# Side chains at the interface: a minibinder against YceD

The surface this binder covers spans helices, strands and loops, mixing charged and nonpolar side chains. It belongs to the large ribosomal RNA subunit accumulation protein YceD from Tolumonas. The binder has 66 residues, arranged as a leading loop and two helices.

Target sequence, possibly a single domain: MQKVKLPIKIDPVRCAAKRLDYQGIVEAKHMPRLAESSKRIVGDIEATLSLFTDAQGLVVLQGTAEVTLIVECQRCSGEFEYHCKAAFSYTPLLKNTIEDELPESYELVELDENGEFDLNELLEDELILSMPIVAMHPEDECPMAGAQMTWGEINPADERPNPFAVLTSLKRK

Starting binder: QRRKLSRSRRERRIMVKFGEKLHELRDIFRRAIESASAENRERYLRQEQSAIQQLEERFESLLRRR

Backbone model:
Amino acid sequence: MQKVKLPIKIDPVRCAAKRLDYQGIVEAKHMPRLAESSKRIVGDIEATLSLFTDAQGLVVLQGTAEVTLIVECQRCSGEFEYHCKAAFSYTPLLKNTIEDELPESYELVELDENGEFDLNELLEDELILSMPIVAMHPEDECPMAGAQMTWGEINPADERPNPFAVLTSLKRK
Amino acid sequence: QRRKLSRSRRERRIMVKFGEKLHELRDIFRRAIESASAENRERYLRQEQSAIQQLEERFESLLRRR
Repeated sequence: MQKVKLPIKIDPVRCAAKRLDYQGIVEAKHMPRLAESSKRIVGDIEATLSLFTDAQGLVVLQGTAEVTLIVECQRCSGEFEYHCKAAFSYTPLLKNTIEDELPESYELVELDENGEFDLNELLEDELILSMPIVAMHPEDECPMAGAQMTWGEINPADERPNPFAVLTSLKRK
Repeated sequence: QRRKLSRSRRERRIMVKFGEKLHELRDIFRRAIESASAENRERYLRQEQSAIQQLEERFESLLRRR
């Protein structure tokens, strides 16, 4: 099943007036900064967008983005797939935008001379911001994570927890 | 003007996020190093330095628009 390609440029004021929803893809070739932040991008970016006017009268672009990345494990240097997910809420910068009245949860997006913004750049920013602090295999999939425990049947003097297990439990908060 | 306001707000968000992630990263490695055997301590220090450099590069790419 082919997925619909999302537009590169969006007029958020016009789309919000129509209460448009988008679901589709952005091709990985449009994400050079994300590619540089990983080993490579697998497939395409999948995204959803809703454009509407909120109860305060602000135009809102709300959505999600997902992509599979190949990243290098900090523990063993092996490559693995990381499923990157981001959620975001934006309001366009308009002539009547008052910064002090904007909800803290809304980010600002600038519009060009045609009243449009670049969706690729917005999604790329959000995906980079959502990448893991330290990339590591899940504990049971990393050869270095179990190396001492599987090879060291003799009980070593230092049996303190695997320090990288803390990284995975921190992500769940 | 308003474009300066938008850039300032975005840059502030990026720098706040960087500080939060760097703090978490250092705290994770601090705990690991405190509990490490002498042999593993050196490896964890090198891993921490590499992770900080990668985080810095990622956030520099965010500040570099277009």

Nothing here is measured experimentally; structures and binding effects alike are computational predictions. Each variant is built on and compared with the reference, the best design so far. Every swap is in the binder.

## R2H

Q: Does R2H show enhanced predicted affinity over the starting binder?

A: No, comparable, so the reference stands. In the leading loop, both side chains rest against target L93 and K95. The pose shifts, and a hydrogen bond moves from the backbone of target K95 to that of L94, apparently an even trade.

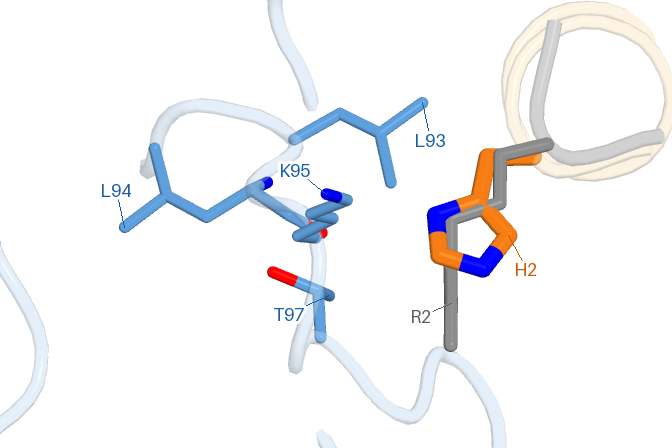
R2H, with the old side chain gray, the new one orange and target L93, L94, K95 and T97 blue. In every panel, a dashed line is a polar contact in that particular model; the text follows the consensus of the predictions, so the two can differ.

## A36F

Q: Before I order A36F, does it hurt binding?

A: Yes, predicted binding suffers, and alanine stays. This loop alanine has no lasting contact, whereas phenylalanine lies against target R160 through P163. The added contacts do not explain the loss: touching more surface is no guarantee of a gain.

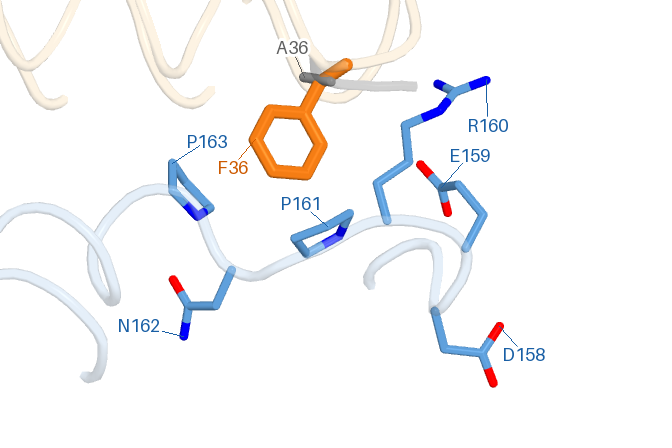
A36F beside target residues D158 through P163.

## Q47M

Q: I need a binder at least as good as the reference. Does Q47M clear that bar?

A: Yes, it is predicted to surpass it and becomes the reference. On helix 2, glutamine leans on target F164; with methionine, the binder shifts and this position meets target Q74 and R75 instead. A flexible, nonpolar side chain may suit the carbon stems of those polar residues.

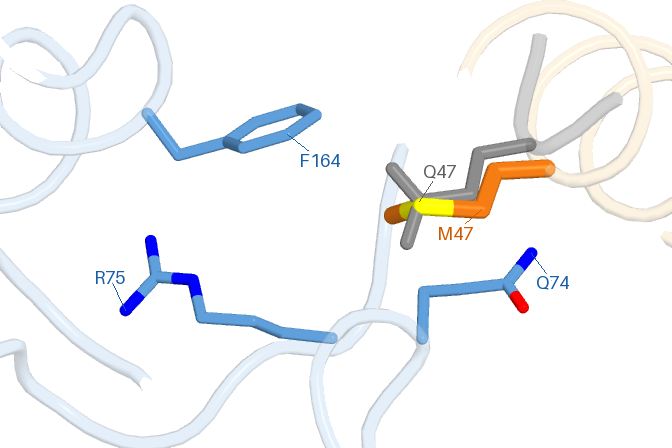
Q47M with target Q74, R75 and F164.

## L62K

Q: Does L62K enhance affinity over the reference?

A: No, predicted affinity is greatly diminished, so leucine stays. From helix 2, leucine nestles against target D125, I128 and L129; the lysine variant cannot be placed reliably. Burying a charge beside two hydrophobic residues is probably costly, even with an aspartate nearby.

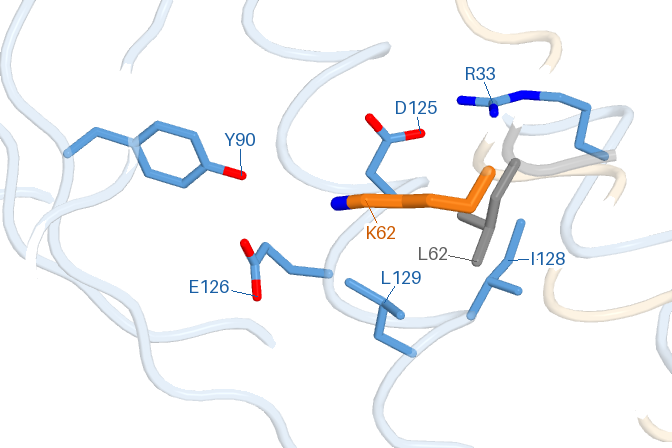
L62K, overlaid on the earlier pose, with target D125, I128 and L129.

## R64Q

Q: Would ordering R64Q cost me any binding?

A: Yes, computed binding weakens, and the swap is dropped. Arginine on helix 2 forms a salt bridge with target E36, while glutamine finds no stable partner. Losing that charge pair probably outweighs a new hydrogen bond from binder R2 to the backbone of target T97.

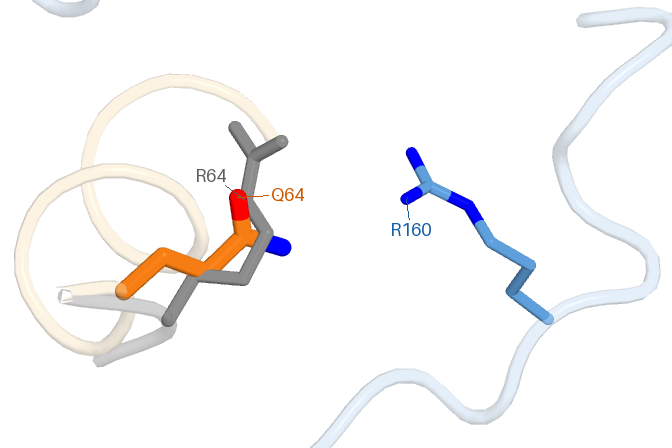
R64Q near target R160, with the old binder overlaid on the new pose.

## R7H and R13Y

Q: Is the variant with R7H and R13Y at least as good as the reference?

A: No, it is predicted to fall short, and neither swap is kept. Loop position 7 goes from grazing target E110 to a backbone hydrogen bond with it. On helix 1, R13 forms salt bridges with target E107 and E126; tyrosine lies against E107 and L129 and hydrogen-bonds to E126, but carries no charge. The lost bridges are a plausible cause, though the swaps are not separated, and the binder also shifts and sheds contacts near its N-terminus.

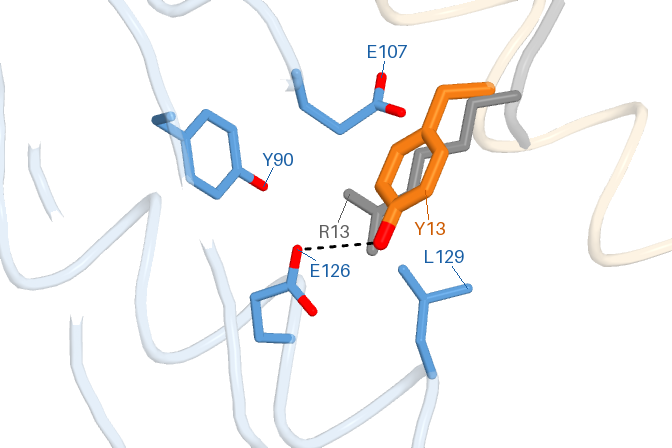
R13Y with target Y90, E107, E126 and L129.

## S61A

Q: Does S61A show enhanced affinity over the reference?

A: Yes, predicted affinity is enhanced, and S61A joins Q47M in the reference. Serine only brushes target R33, whereas alanine hydrogen-bonds to it through the backbone, as serine does in the starting binder. Alanine favors helices, so it may steady this part of helix 2 and help restore that bond.

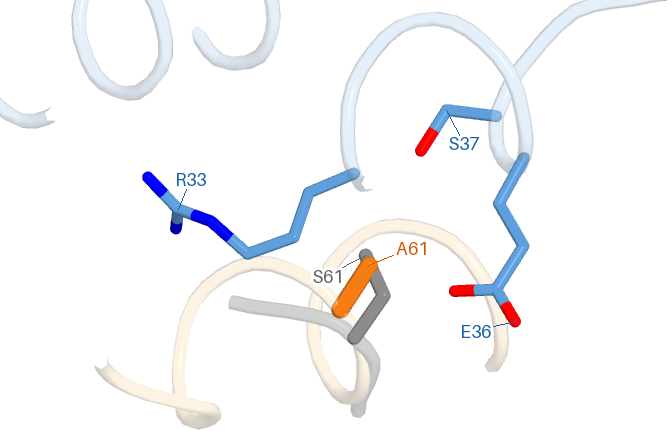
S61A with target R33, E36 and S37, the old binder superposed on the new pose.

## Q53R

Q: Before Q53R goes on the order sheet, does it hurt binding?

A: No, it is predicted to be essentially neutral, and the reference is unchanged. Glutamine on helix 2 only skims target A157 and R160, and arginine holds no contact, so there seems little to lose.

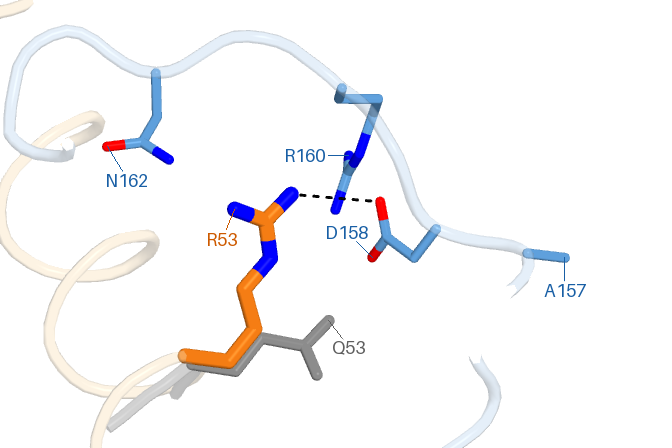
Q53R near target A157, D158, R160 and N162.

## R46A

Q: Does R46A meet the standard of the reference?

A: Yes, it matches it in predicted binding, without replacing it. Neither residue at this helix 2 position engages the target consistently, which likely explains why trimming a long, charged side chain matters so little.

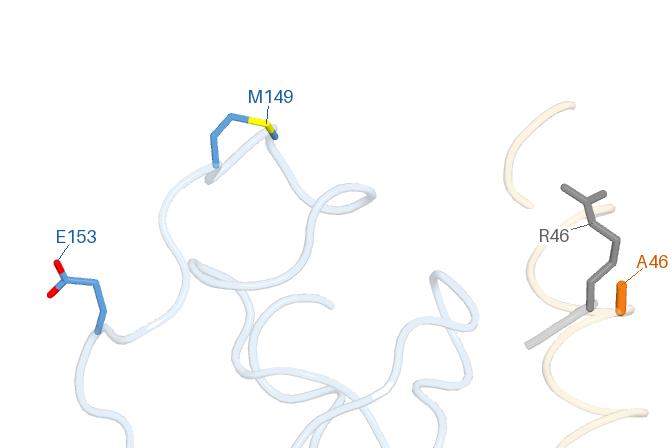
R46A with target M149 and E153.

## A61P

Q: Does A61P raise affinity above that of the reference?

A: No, modelled affinity drops sharply, and alanine stays. The backbone hydrogen bond to target R33 gives way to a glancing touch, and binder R64 loses its salt bridge with target E36. Proline lacks an amide hydrogen and probably distorts helix 2, a cost that new contacts from binder R26 and I28 do not appear to repay.

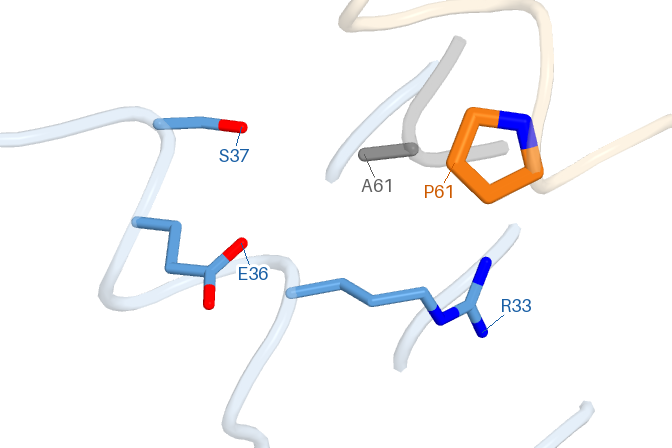
A61P beside target R33, E36 and S37.

## S6A

Q: If I order S6A, will binding suffer?

A: No, the expected effect is about neutral, so the reference holds. Serine in the leading loop sits against target E110, and alanine gives up that contact, which suggests it contributes little.

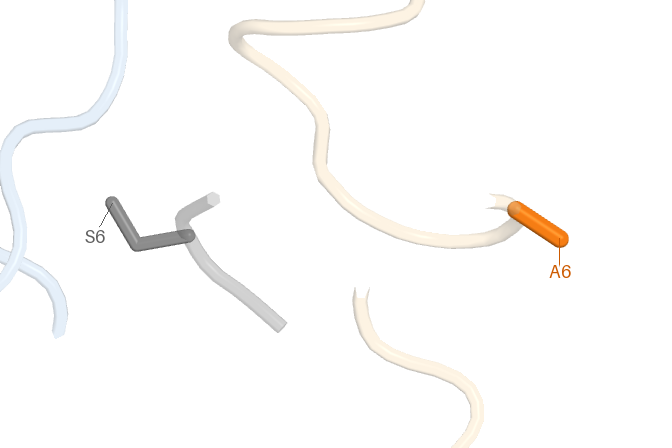
S6A, with the old binder overlaid on the new pose and no target residue near enough to draw.

## S50H and L62Y

Q: Do S50H and L62Y together clear the bar set by the reference?

A: No, predicted binding falls far short, and both are discarded. On helix 2, serine grazes target Q74, and histidine grazes E72 as well. Tyrosine keeps position 62's backbone bond to target R33 and its contacts with D125 and L129, but loses I128. The pose moves, parting binder F29 from target V134 and binder F59 from target L129. Together with L62K, this suggests the site prefers a compact, nonpolar side chain, although S50H may share the blame.

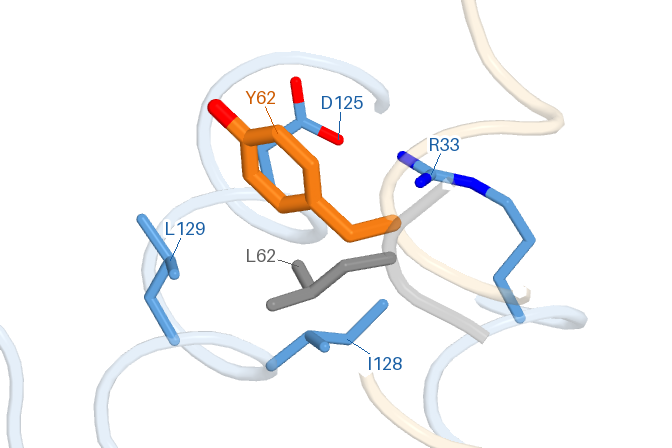
L62Y with target R33, D125, I128 and L129.

## L5I

Q: Is affinity enhanced in the L5I variant?

A: No, computed affinity is comparable, and leucine remains. It makes only a faint contact with target E99, which disappears with isoleucine as the binder shifts. This loop position seems peripheral.

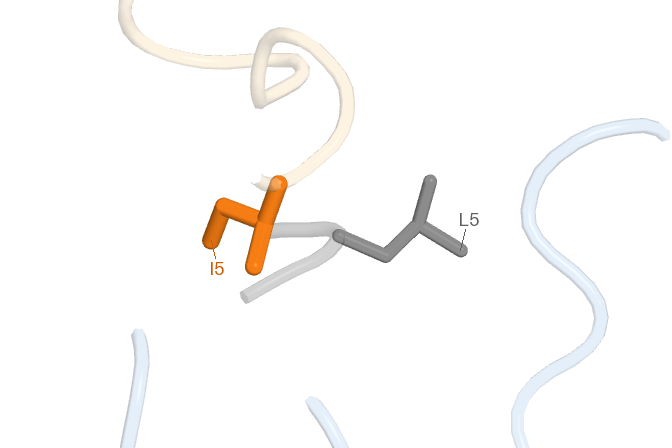
L5I, with the old binder superposed on the new pose and no target residue within drawing range.

## E57K

Q: Before I commit to E57K, does it harm binding?

A: No, it is essentially neutral in the prediction, and the reference stands. Glutamate on helix 2 forms a salt bridge with target R160; lysine, in a shifted pose, merely brushes target E36. The contacts do not explain why losing this bridge is tolerated.

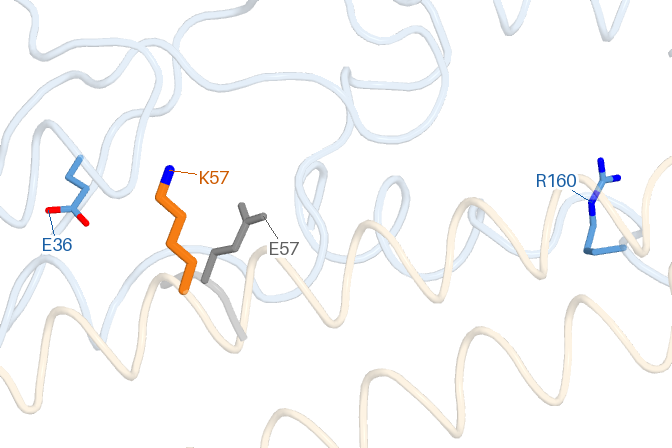
E57K with target E36 and R160.

## E60A

Q: I cannot accept less than the reference. Does E60A qualify?

A: Yes, it is predicted to match it, though it is not carried forward. Glutamate on helix 2 scarcely reaches target P163 and F164, and alanine, with the binder repositioned, has no lasting contact. Such a light touch is probably dispensable.

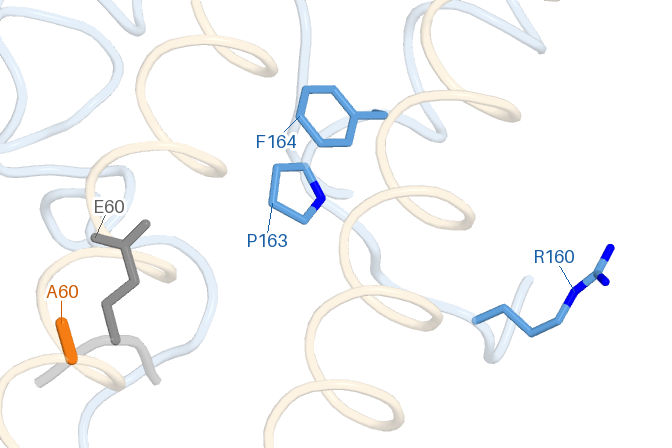
E60A near target R160, P163 and F164.

## K17W and I28L

Q: Does the variant with K17W and I28L show enhanced affinity over the reference?

A: Yes, predicted affinity is enhanced, and both helix 1 swaps enter the reference. Tryptophan keeps lysine's contact with target L129 and adds a hydrogen bond to its backbone. Where isoleucine has no stable contact, leucine meets target P163, F164 and L167. As the pose shifts, binder F29, A32 and Y44 also gather around target F164, while binder K21 and F59 lose contacts with target L129. A fuller hydrophobic cluster may explain the gain, but neither swap can be credited alone.

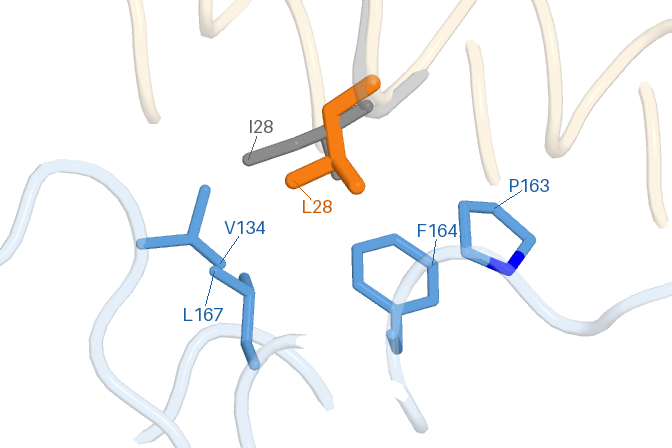
I28L with target V134, P163, F164 and L167, the old binder overlaid on the new pose.

## What this target wants from a binder

The best design carries K17W, I28L, Q47M and S61A. It is predicted to bind far better than the starting binder, with a confidently modelled interface.

Final binder: QRRKLSRSRRERRIMVWFGEKLHELRDLFRRAIESASAENRERYLRMEQSAIQQLEERFEALLRRR

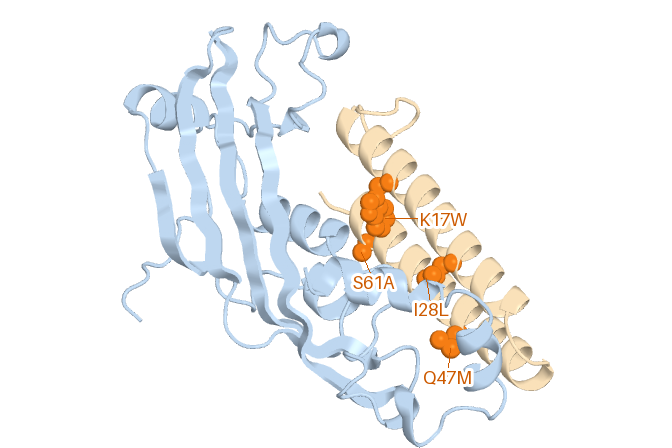
The final complex, with the target pale blue, the binder pale orange and the changed side chains as orange spheres.

The predictions favor nonpolar side chains over much of the interface. Binder L28, F29, A32 and Y44 surround target F164, L25 covers target I133, and W17 and L62 meet target L129. Beside target Q74, methionine is preferred to glutamine at binder position 47, while S50 and Q54 supply hydrogen bonds.

They also favor arginines facing acids: binder R10 pairs with target D125, R13 with target E107 and E126, and R65 with target E121. Binder R9 and R58 hydrogen-bond to the target backbone, and a small, helix-friendly alanine at 61 suits the backbone bond to target R33.

In the binder, the predictions argue against proline at 61, lysine at 62, phenylalanine at 36 and glutamine at 64, and against the pairs R7H with R13Y and S50H with L62Y. Positions 2, 5, 6, 46, 53, 57 and 60 each tolerate the one swap tried there, with no predicted gain.